# Side-chain swaps in a minibinder against a DUF3467 protein

The target was a DUF3467 domain-containing protein from Gammaproteobacteria.

Target sequence: MTEKSSVKVKPEVATAETLGNQPKIHWDESDMQSVYANVCNVMGTREEISLVFGSNQTLQPKPGGEVTIKVSNRVMLTPHAAKRFALLLKMGLDQYEQKFGEIKL

Starting binder: NGEYQRRLDNIQNRLFQVLFAMLFAGLPLPKARALLEQLQQEFDDLIEEFEKKVAPKDIARAKKSFKRMMKIAMDYLEEQEEEERRRQ

In silico complex, binder last:
Amino acid sequence: MTEKSSVKVKPEVATAETLGNQPKIHWDESDMQSVYANVCNVMGTREEISLVFGSNQTLQPKPGGEVTIKVSNRVMLTPHAAKRFALLLKMGLDQYEQKFGEIKL
Amino acid sequence: NGEYQRRLDNIQNRLFQVLFAMLFAGLPLPKARALLEQLQQEFDDLIEEFEKKVAPKDIARAKKSFKRMMKIAMDYLEEQEEEERRRQ
Repeated sequence: MTEKSSVKVKPEVATAETLGNQPKIHWDESDMQSVYANVCNVMGTREEISLVFGSNQTLQPKPGGEVTIKVSNRVMLTPHAAKRFALLLKMGLDQYEQKFGEIKL
Repeated sequence: NGEYQRRLDNIQNRLFQVLFAMLFAGLPLPKARALLEQLQQEFDDLIEEFEKKVAPKDIARAKKSFKRMMKIAMDYLEEQEEEERRRQ
């Protein structure tokens, strides 16, 4: 039951062990906060990409009815930063699927 | 097989590190290429060593995942190498 280890996307792993003589990266997590989200959206202008996170508050929506998404967090990125994030996320998911099987949507 | 999975995890984690360093830490492109080529060789060696000791479905899954991960890193590297040639 509890023996499943979490798949770790390795945000802390850009270290000398992998990169040889390149500069070491220190991740200072002293102010980090955690939130849960099961819905996300992407919005933007030419200058800024926003990642919006929230949760679906409507479990059994009726046809023609309203679905309420409670939004809790917005992360605003330059378009360049958003593209970098997308590449990292995709690779992290590929690693997850190797370990735990294909994610079926 | 615990040794197989540990070594596979190590290779995949290092591939992630190379991509992160290319994106955010200024890893020089020739070094990134050398590291990616080294990781490809290490993966191939791991598969050759374990293909008769690990279930075929697990081998196939590892090959599929590694190919996808390497494609992401190599596509980005090649795009950056082309960009550097255009500036020169």

All structures and binding outcomes here were computed, not measured.

## Ala25→Leu

Binder Ala25, in helix 1, only grazed target Ile25. The Ala25→Leu form was predicted to grip the target more tightly and became the template. Leucine rested against Ile25, probably covering greasy surface that a methyl group could hardly reach. The gain came despite binder Lys31 losing a hydrogen bond to the target backbone.

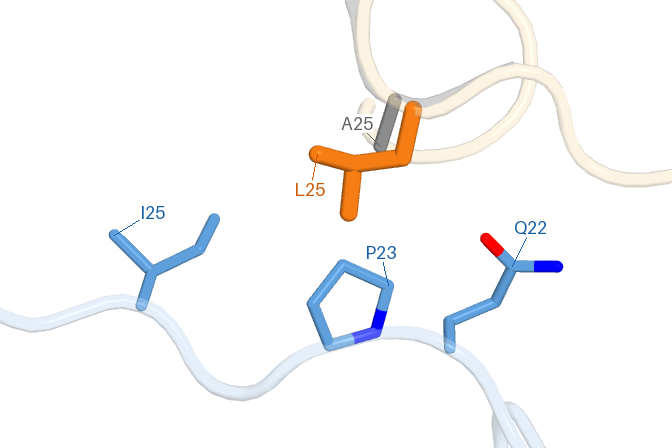
Ala25→Leu near target Gln22, Pro23 and Ile25, with the old side chain gray, the new one orange and target residues blue. Only one of the repeated predictions is pictured each time, with dashes for its possible hydrogen bonds; the description keeps to bonds found in a majority of the models.

## Leu19→Val

Binder Leu19, also in helix 1, lay against target Leu87, Leu88 and Met91. The valine mutant was probably a worse binder, according to the prediction, and was dropped. It kept only Met91, and binder Leu15 lost touch with that methionine. Valine, shorter and branched close to the backbone, apparently could not span this hydrophobic patch.

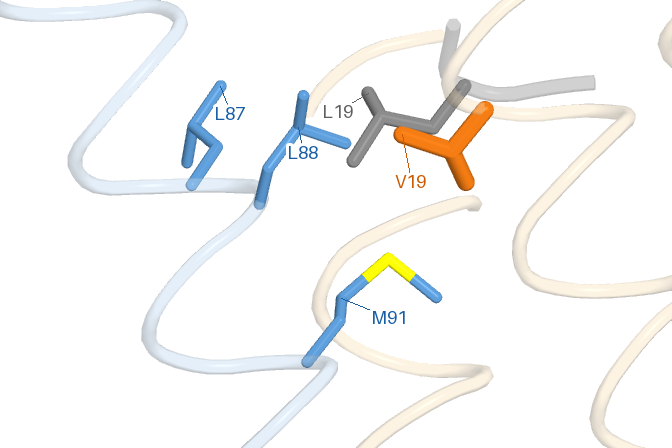
Leu19→Val beside target Leu87, Leu88 and Met91.

## Ile72→Ser + Tyr76→Phe

In binder helix 3, Ile72 nestled against target Leu87, Lys90 and Met91, while Tyr76 brushed Leu87. The pair was a predicted loss for binding and was discarded. Phe76 made firmer contact with Leu87, but Ser72 only skimmed the target. Putting a small polar group on a greasy surface may have been the cost, though neither swap was tested alone.

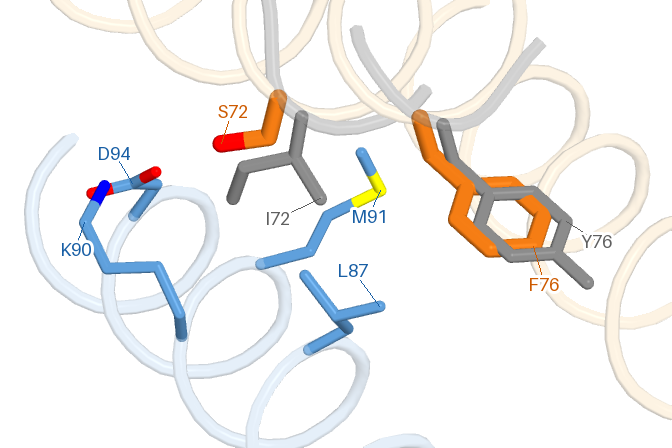
Ile72→Ser + Tyr76→Phe near target Leu87, Lys90, Met91 and Asp94.

## Arg61→Ile

Binder Arg61, in helix 3, hydrogen-bonded to the backbone of target Gln98 and touched Gln98 and Gly101. Isoleucine here disfavored binding in the model, so arginine stayed. Contact with Gln98 survived, but the hydrogen bond and the Gly101 contact did not. Backbone carbonyls at the end of a helix often lack partners, which may explain why a positively charged donor suited this spot.

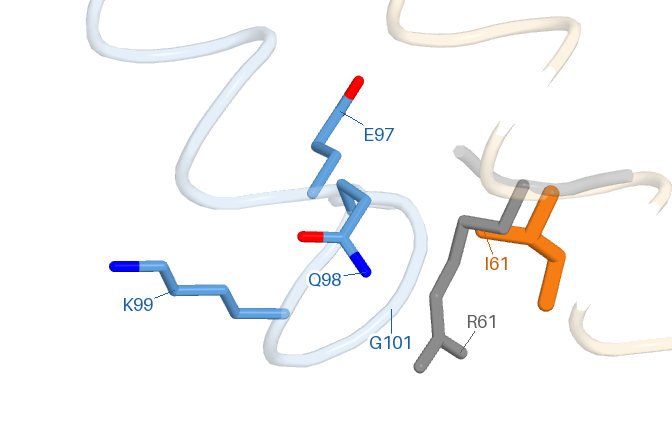
Arg61→Ile beside target Glu97, Gln98, Lys99 and Gly101.

## Gln12→Leu

Binder Gln12, in helix 1, leaned on target Gln95 and Gln98. In silico, the mutant's affinity improved over the template, and Leu12 was carried forward. Its partners were unchanged, so the contacts alone did not explain the gain. Leucine may have covered the carbon stems of those glutamines without the cost of burying an amide, and it also favors helices.

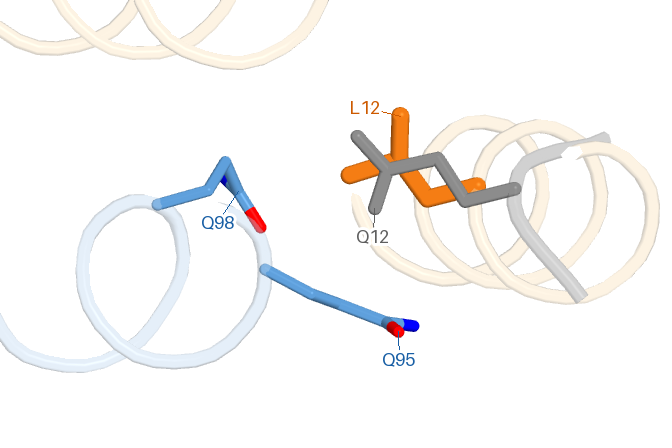
Gln12→Leu beside target Gln95 and Gln98.

## Gln38→Ser + Lys64→Ile

Binder Gln38, in helix 2, had no lasting contact with the target, and Lys64, in helix 3, just reached target Glu102. The model returned essentially unaltered binding, and the template stood. Neither new residue engaged the target steadily, consistent with both lying outside the main interface.

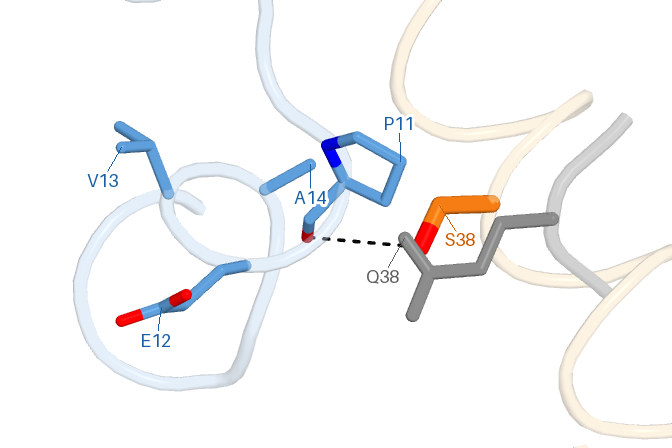
Gln38→Ser near target Pro11, Glu12, Val13 and Ala14.

## Phe16→Tyr

Binder Phe16, in helix 1, sat against target Leu88 and Met91. The tyrosine form was expected to hold the target about as tightly and was not adopted. It kept both contacts and added target Val9. The ring probably did the useful work, with the hydroxyl merely tolerated.

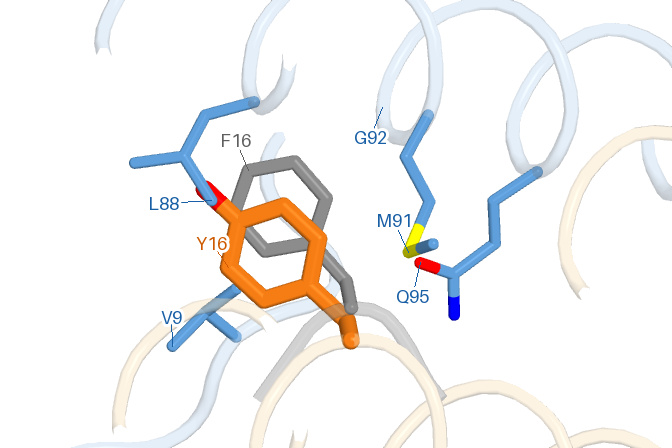
Phe16→Tyr among target Val9, Leu88, Met91, Gly92 and Gln95.

## Phe16→Leu + Ala62→Asn

This mutant replaced the same ring over target Leu88 and Met91, along with binder Ala62, which lightly touched target Gln98 from helix 3. The prediction marked it as a likely poorer binder, and it was set aside. Leu16 kept the ring's partners and Asn62 hydrogen-bonded to Gln98, but binder Leu8 and Arg61 no longer lay snugly against that glutamine. Either reduced bulk at position 16 or rearrangement around Gln98 could have been responsible.

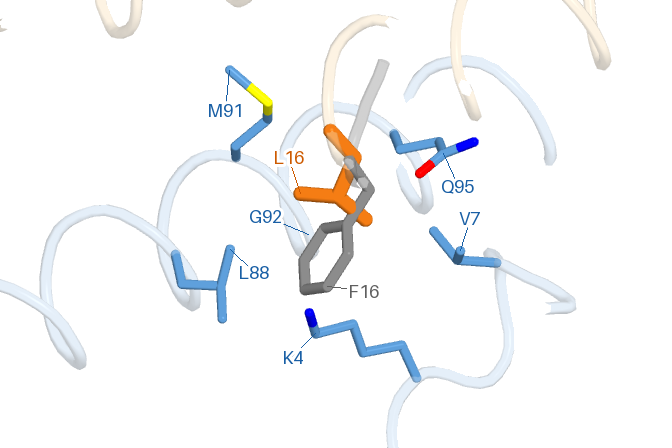
Phe16→Leu near target Leu88, Met91, Gly92 and Gln95.

## Phe16→Ala

Here the binder's ring over target Leu88 and Met91 was cut back to a methyl group. This was a computed loss for binding, so Phe16 remained. Alanine missed Leu88 and only grazed Met91 and Gln95, while binder Leu15 also lost Met91. Taken together, the swaps at this position suggested a need for aromatic bulk.

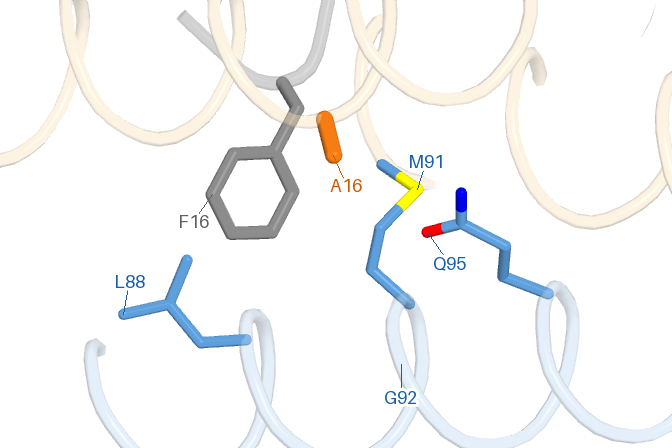
Phe16→Ala near target Leu88, Met91, Gly92 and Gln95.

## Phe20→Asp + Leu35→Arg

Binder Phe20, in helix 1, contacted target Ile25, Trp27 and Leu88, while Leu35, in helix 2, brushed target Thr18 and Leu19. Together the swaps had a roughly neutral influence on modelled binding and were not kept. Asp20 gave up nearly all the ring's contacts, whereas Arg35 lay along Thr18 and hydrogen-bonded to its backbone. A gain may have offset a loss, or Phe20 may have mattered less than its contacts implied.

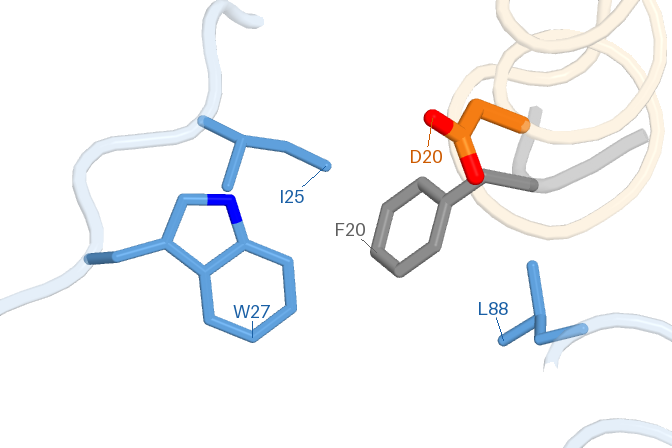
Phe20→Asp near target Ile25, Trp27 and Leu88.

## Phe20→Tyr

This swap added a hydroxyl to the binder ring touching target Ile25, Trp27 and Leu88. Computed affinity was on par with the template, which was retained. Tyrosine preserved the same contacts, suggesting that the site had room for a hydroxyl but little use for one.

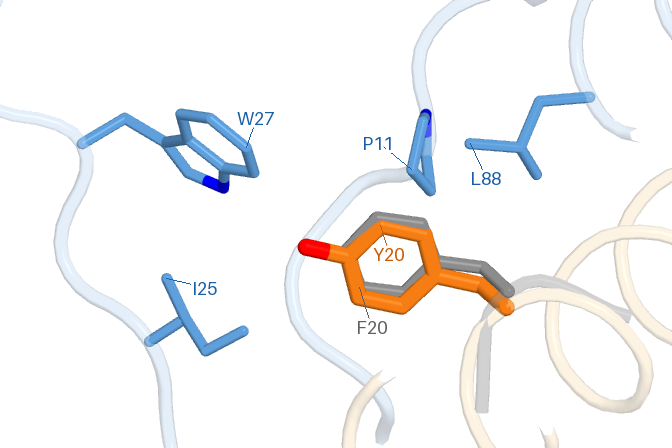
Phe20→Tyr among target Pro11, Ile25, Trp27 and Leu88.

## Leu19→Ile

Binder Leu19, which bridged target Leu87, Leu88 and Met91, was exchanged for its isomer. The model reported severely impaired binding, and leucine stayed. Like valine, isoleucine held only Met91, and binder Leu15 again lost its contact there. Since isoleucine matches leucine in size, shape was the likely issue: both replacements branch at the first side-chain carbon. The contacts did not show why isoleucine fared worse than valine.

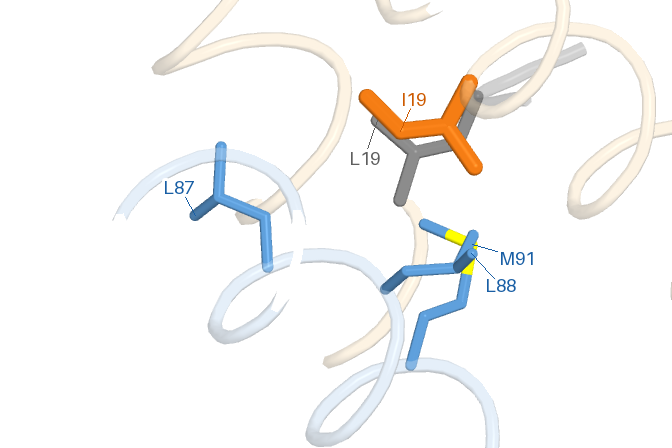
Leu19→Ile beside target Leu87, Leu88 and Met91.

## Leu23→Arg + Met69→Lys

Binder Leu23, in helix 1, rested on target Arg84, Leu87 and Leu88, and its backbone hydrogen-bonded to Arg84. Met69, in helix 3, touched target Met91, Asp94 and Gln95. The mutant was predicted to grip far less tightly and was rejected. It could not be placed reliably on the target, so its contacts were unknown. Both swaps brought positive charge to greasy surface, Arg23 right beside target Arg84, but their effects could not be separated.

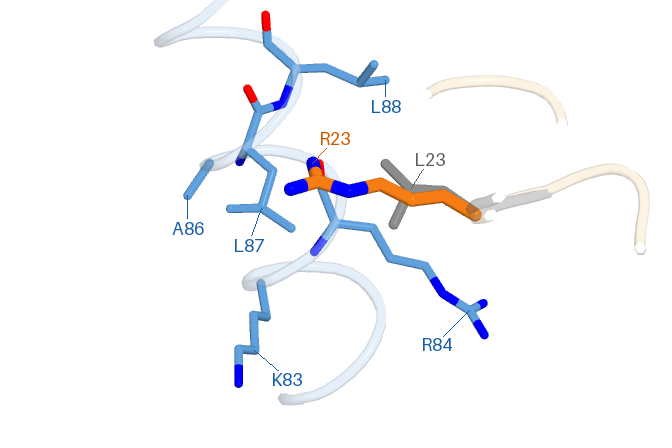
Leu23→Arg, laid onto the template's pose, near target Lys83, Arg84, Leu87 and Leu88.

## Arg68→Tyr

Binder Arg68, in helix 3, lay along target Asp94 and formed a salt bridge with Glu97. The tyrosine mutant was, by prediction, a much worse binder and went no further. It lost the bridge and scarcely met Asp94. A stiff, neutral ring was probably a poor substitute for a flexible cation beside these acidic residues.

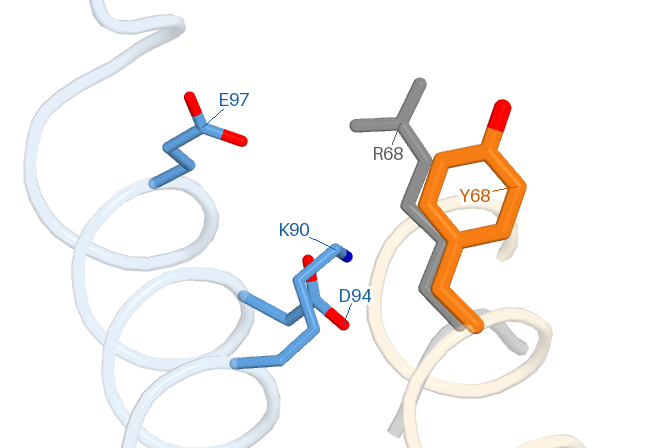
Arg68→Tyr near target Lys90, Asp94 and Glu97.

## Ser65→Ala

Binder Ser65, in helix 3, hydrogen-bonded to the target backbone at Asp94 and Gln98 and sat against Gln98. The swap was about neutral for predicted binding, and serine was kept. Alanine retained the Gln98 contact without the hydrogen bonds. Such bonds may gain little over those made with water, or alanine's preference for helices may have compensated.

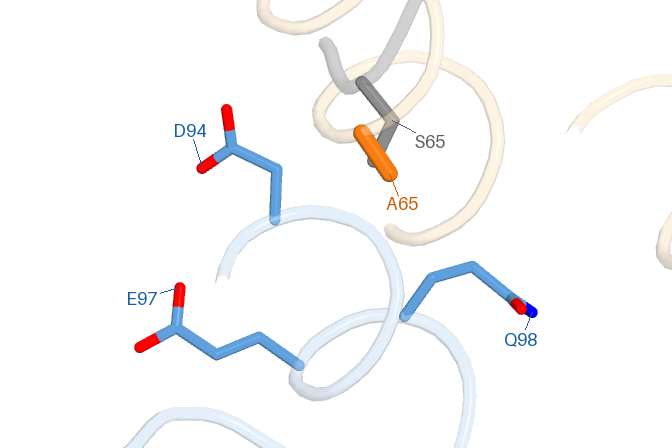
Ser65→Ala beside target Asp94, Glu97 and Gln98.

## Arg68→Pro

Proline replaced the binder arginine that touched target Asp94 and paired with Glu97. It strongly disfavored binding in the model and was not taken forward. The salt bridge vanished, and farther away binder Leu19 lost target Leu87 while binder Phe24 lost Leu88. Besides removing the charge, proline may have distorted helix 3, since it lacks the backbone NH that a helix uses.

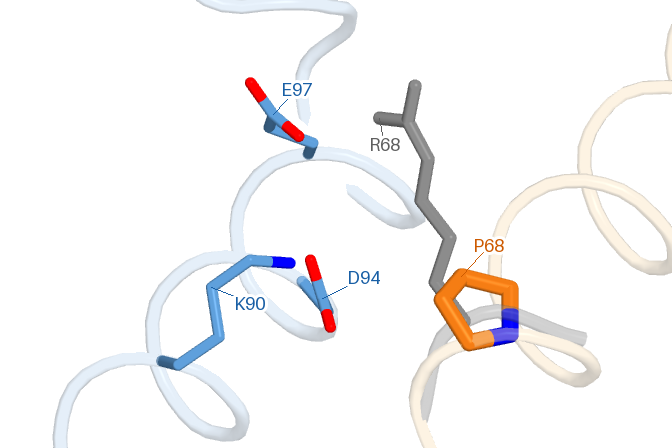
Arg68→Pro near target Lys90, Asp94 and Glu97.

## Ala21→Arg + Phe24→Tyr

In binder helix 1, Ala21 made no consistent target contact, while Phe24 lay against target Arg84 and Leu88. Computed affinity rose above the template's, and this mutant became the new template. Arg21 reached target Leu19 and Gln22, hydrogen-bonding to Gln22 and the backbone of Pro23. Tyr24 kept the old ring's partners, and the backbone of binder Leu25 gained a hydrogen bond to Gln22. Anchoring this target loop was a plausible reason, though neither swap could be credited alone.

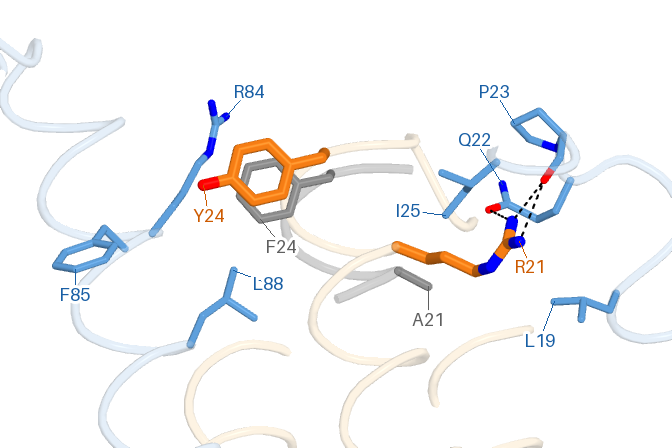
Ala21→Arg + Phe24→Tyr near target Leu19, Gln22, Pro23, Arg84 and Leu88.

## Gln38→Leu + Arg68→Ile

Binder Gln38 had no stable partner on the target, whereas Arg68 still met target Asp94 and Glu97. The model gave greatly impaired binding, leaving the template unchanged. Leu38 grazed target Ala14, and Ile68 touched Asp94 without a salt bridge, while binder Arg21 lost its hold on target Gln22. The earlier single swaps at position 68 made the missing arginine the likelier cause, although Leu38 may have contributed.

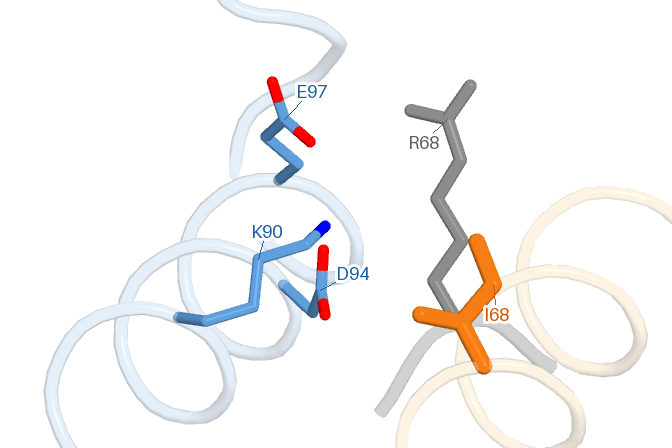
Arg68→Ile near target Lys90, Asp94 and Glu97.

## The resulting design

The best design carried Gln12→Leu + Ala21→Arg + Phe24→Tyr + Ala25→Leu. It was predicted to bind far better than the starting binder, with a confidently modelled interface.

Final binder: NGEYQRRLDNILNRLFQVLFRMLYLGLPLPKARALLEQLQQEFDDLIEEFEKKVAPKDIARAKKSFKRMMKIAMDYLEEQEEEERRRQ

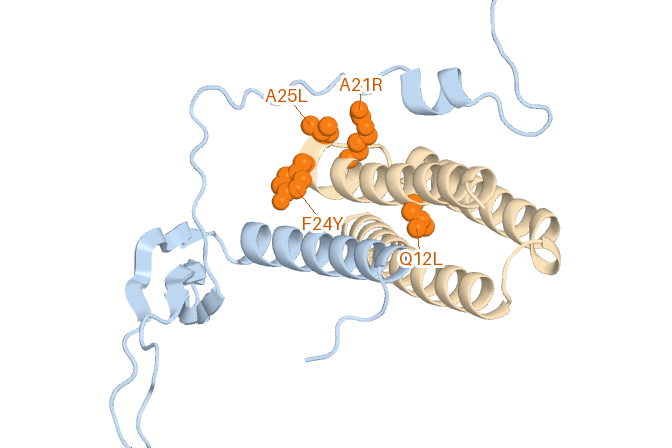
The whole final complex, with the target pale blue, the binder pale orange and side chains that differ from the start as orange spheres.

## What this target wants from a binder

The predictions favored close hydrophobic coverage of target Leu87, Leu88 and Met91. On the binder, that meant leucine at position 19 and an aromatic ring at 16. Leu23, Met69 and Ile72 also appeared worth keeping nonpolar, although each was changed only as part of a pair.

Around that core, the model favored binder Arg68 at target Asp94 and Glu97, and Arg61 at the backbone of target Gln98. Predicted gains came from binder Leu12 against target Gln95 and Gln98, binder Leu25 against target Ile25, and the binder's Arg21 and Tyr24 together, with the arginine reaching the loop at target Gln22. Binder position 20 accepted either phenylalanine or tyrosine, and position 65 either serine or alanine.

The predictions argued against valine or isoleucine at binder position 19, alanine at 16, charged or small polar groups over the hydrophobic patch, and trading Arg61 or Arg68 for uncharged residues.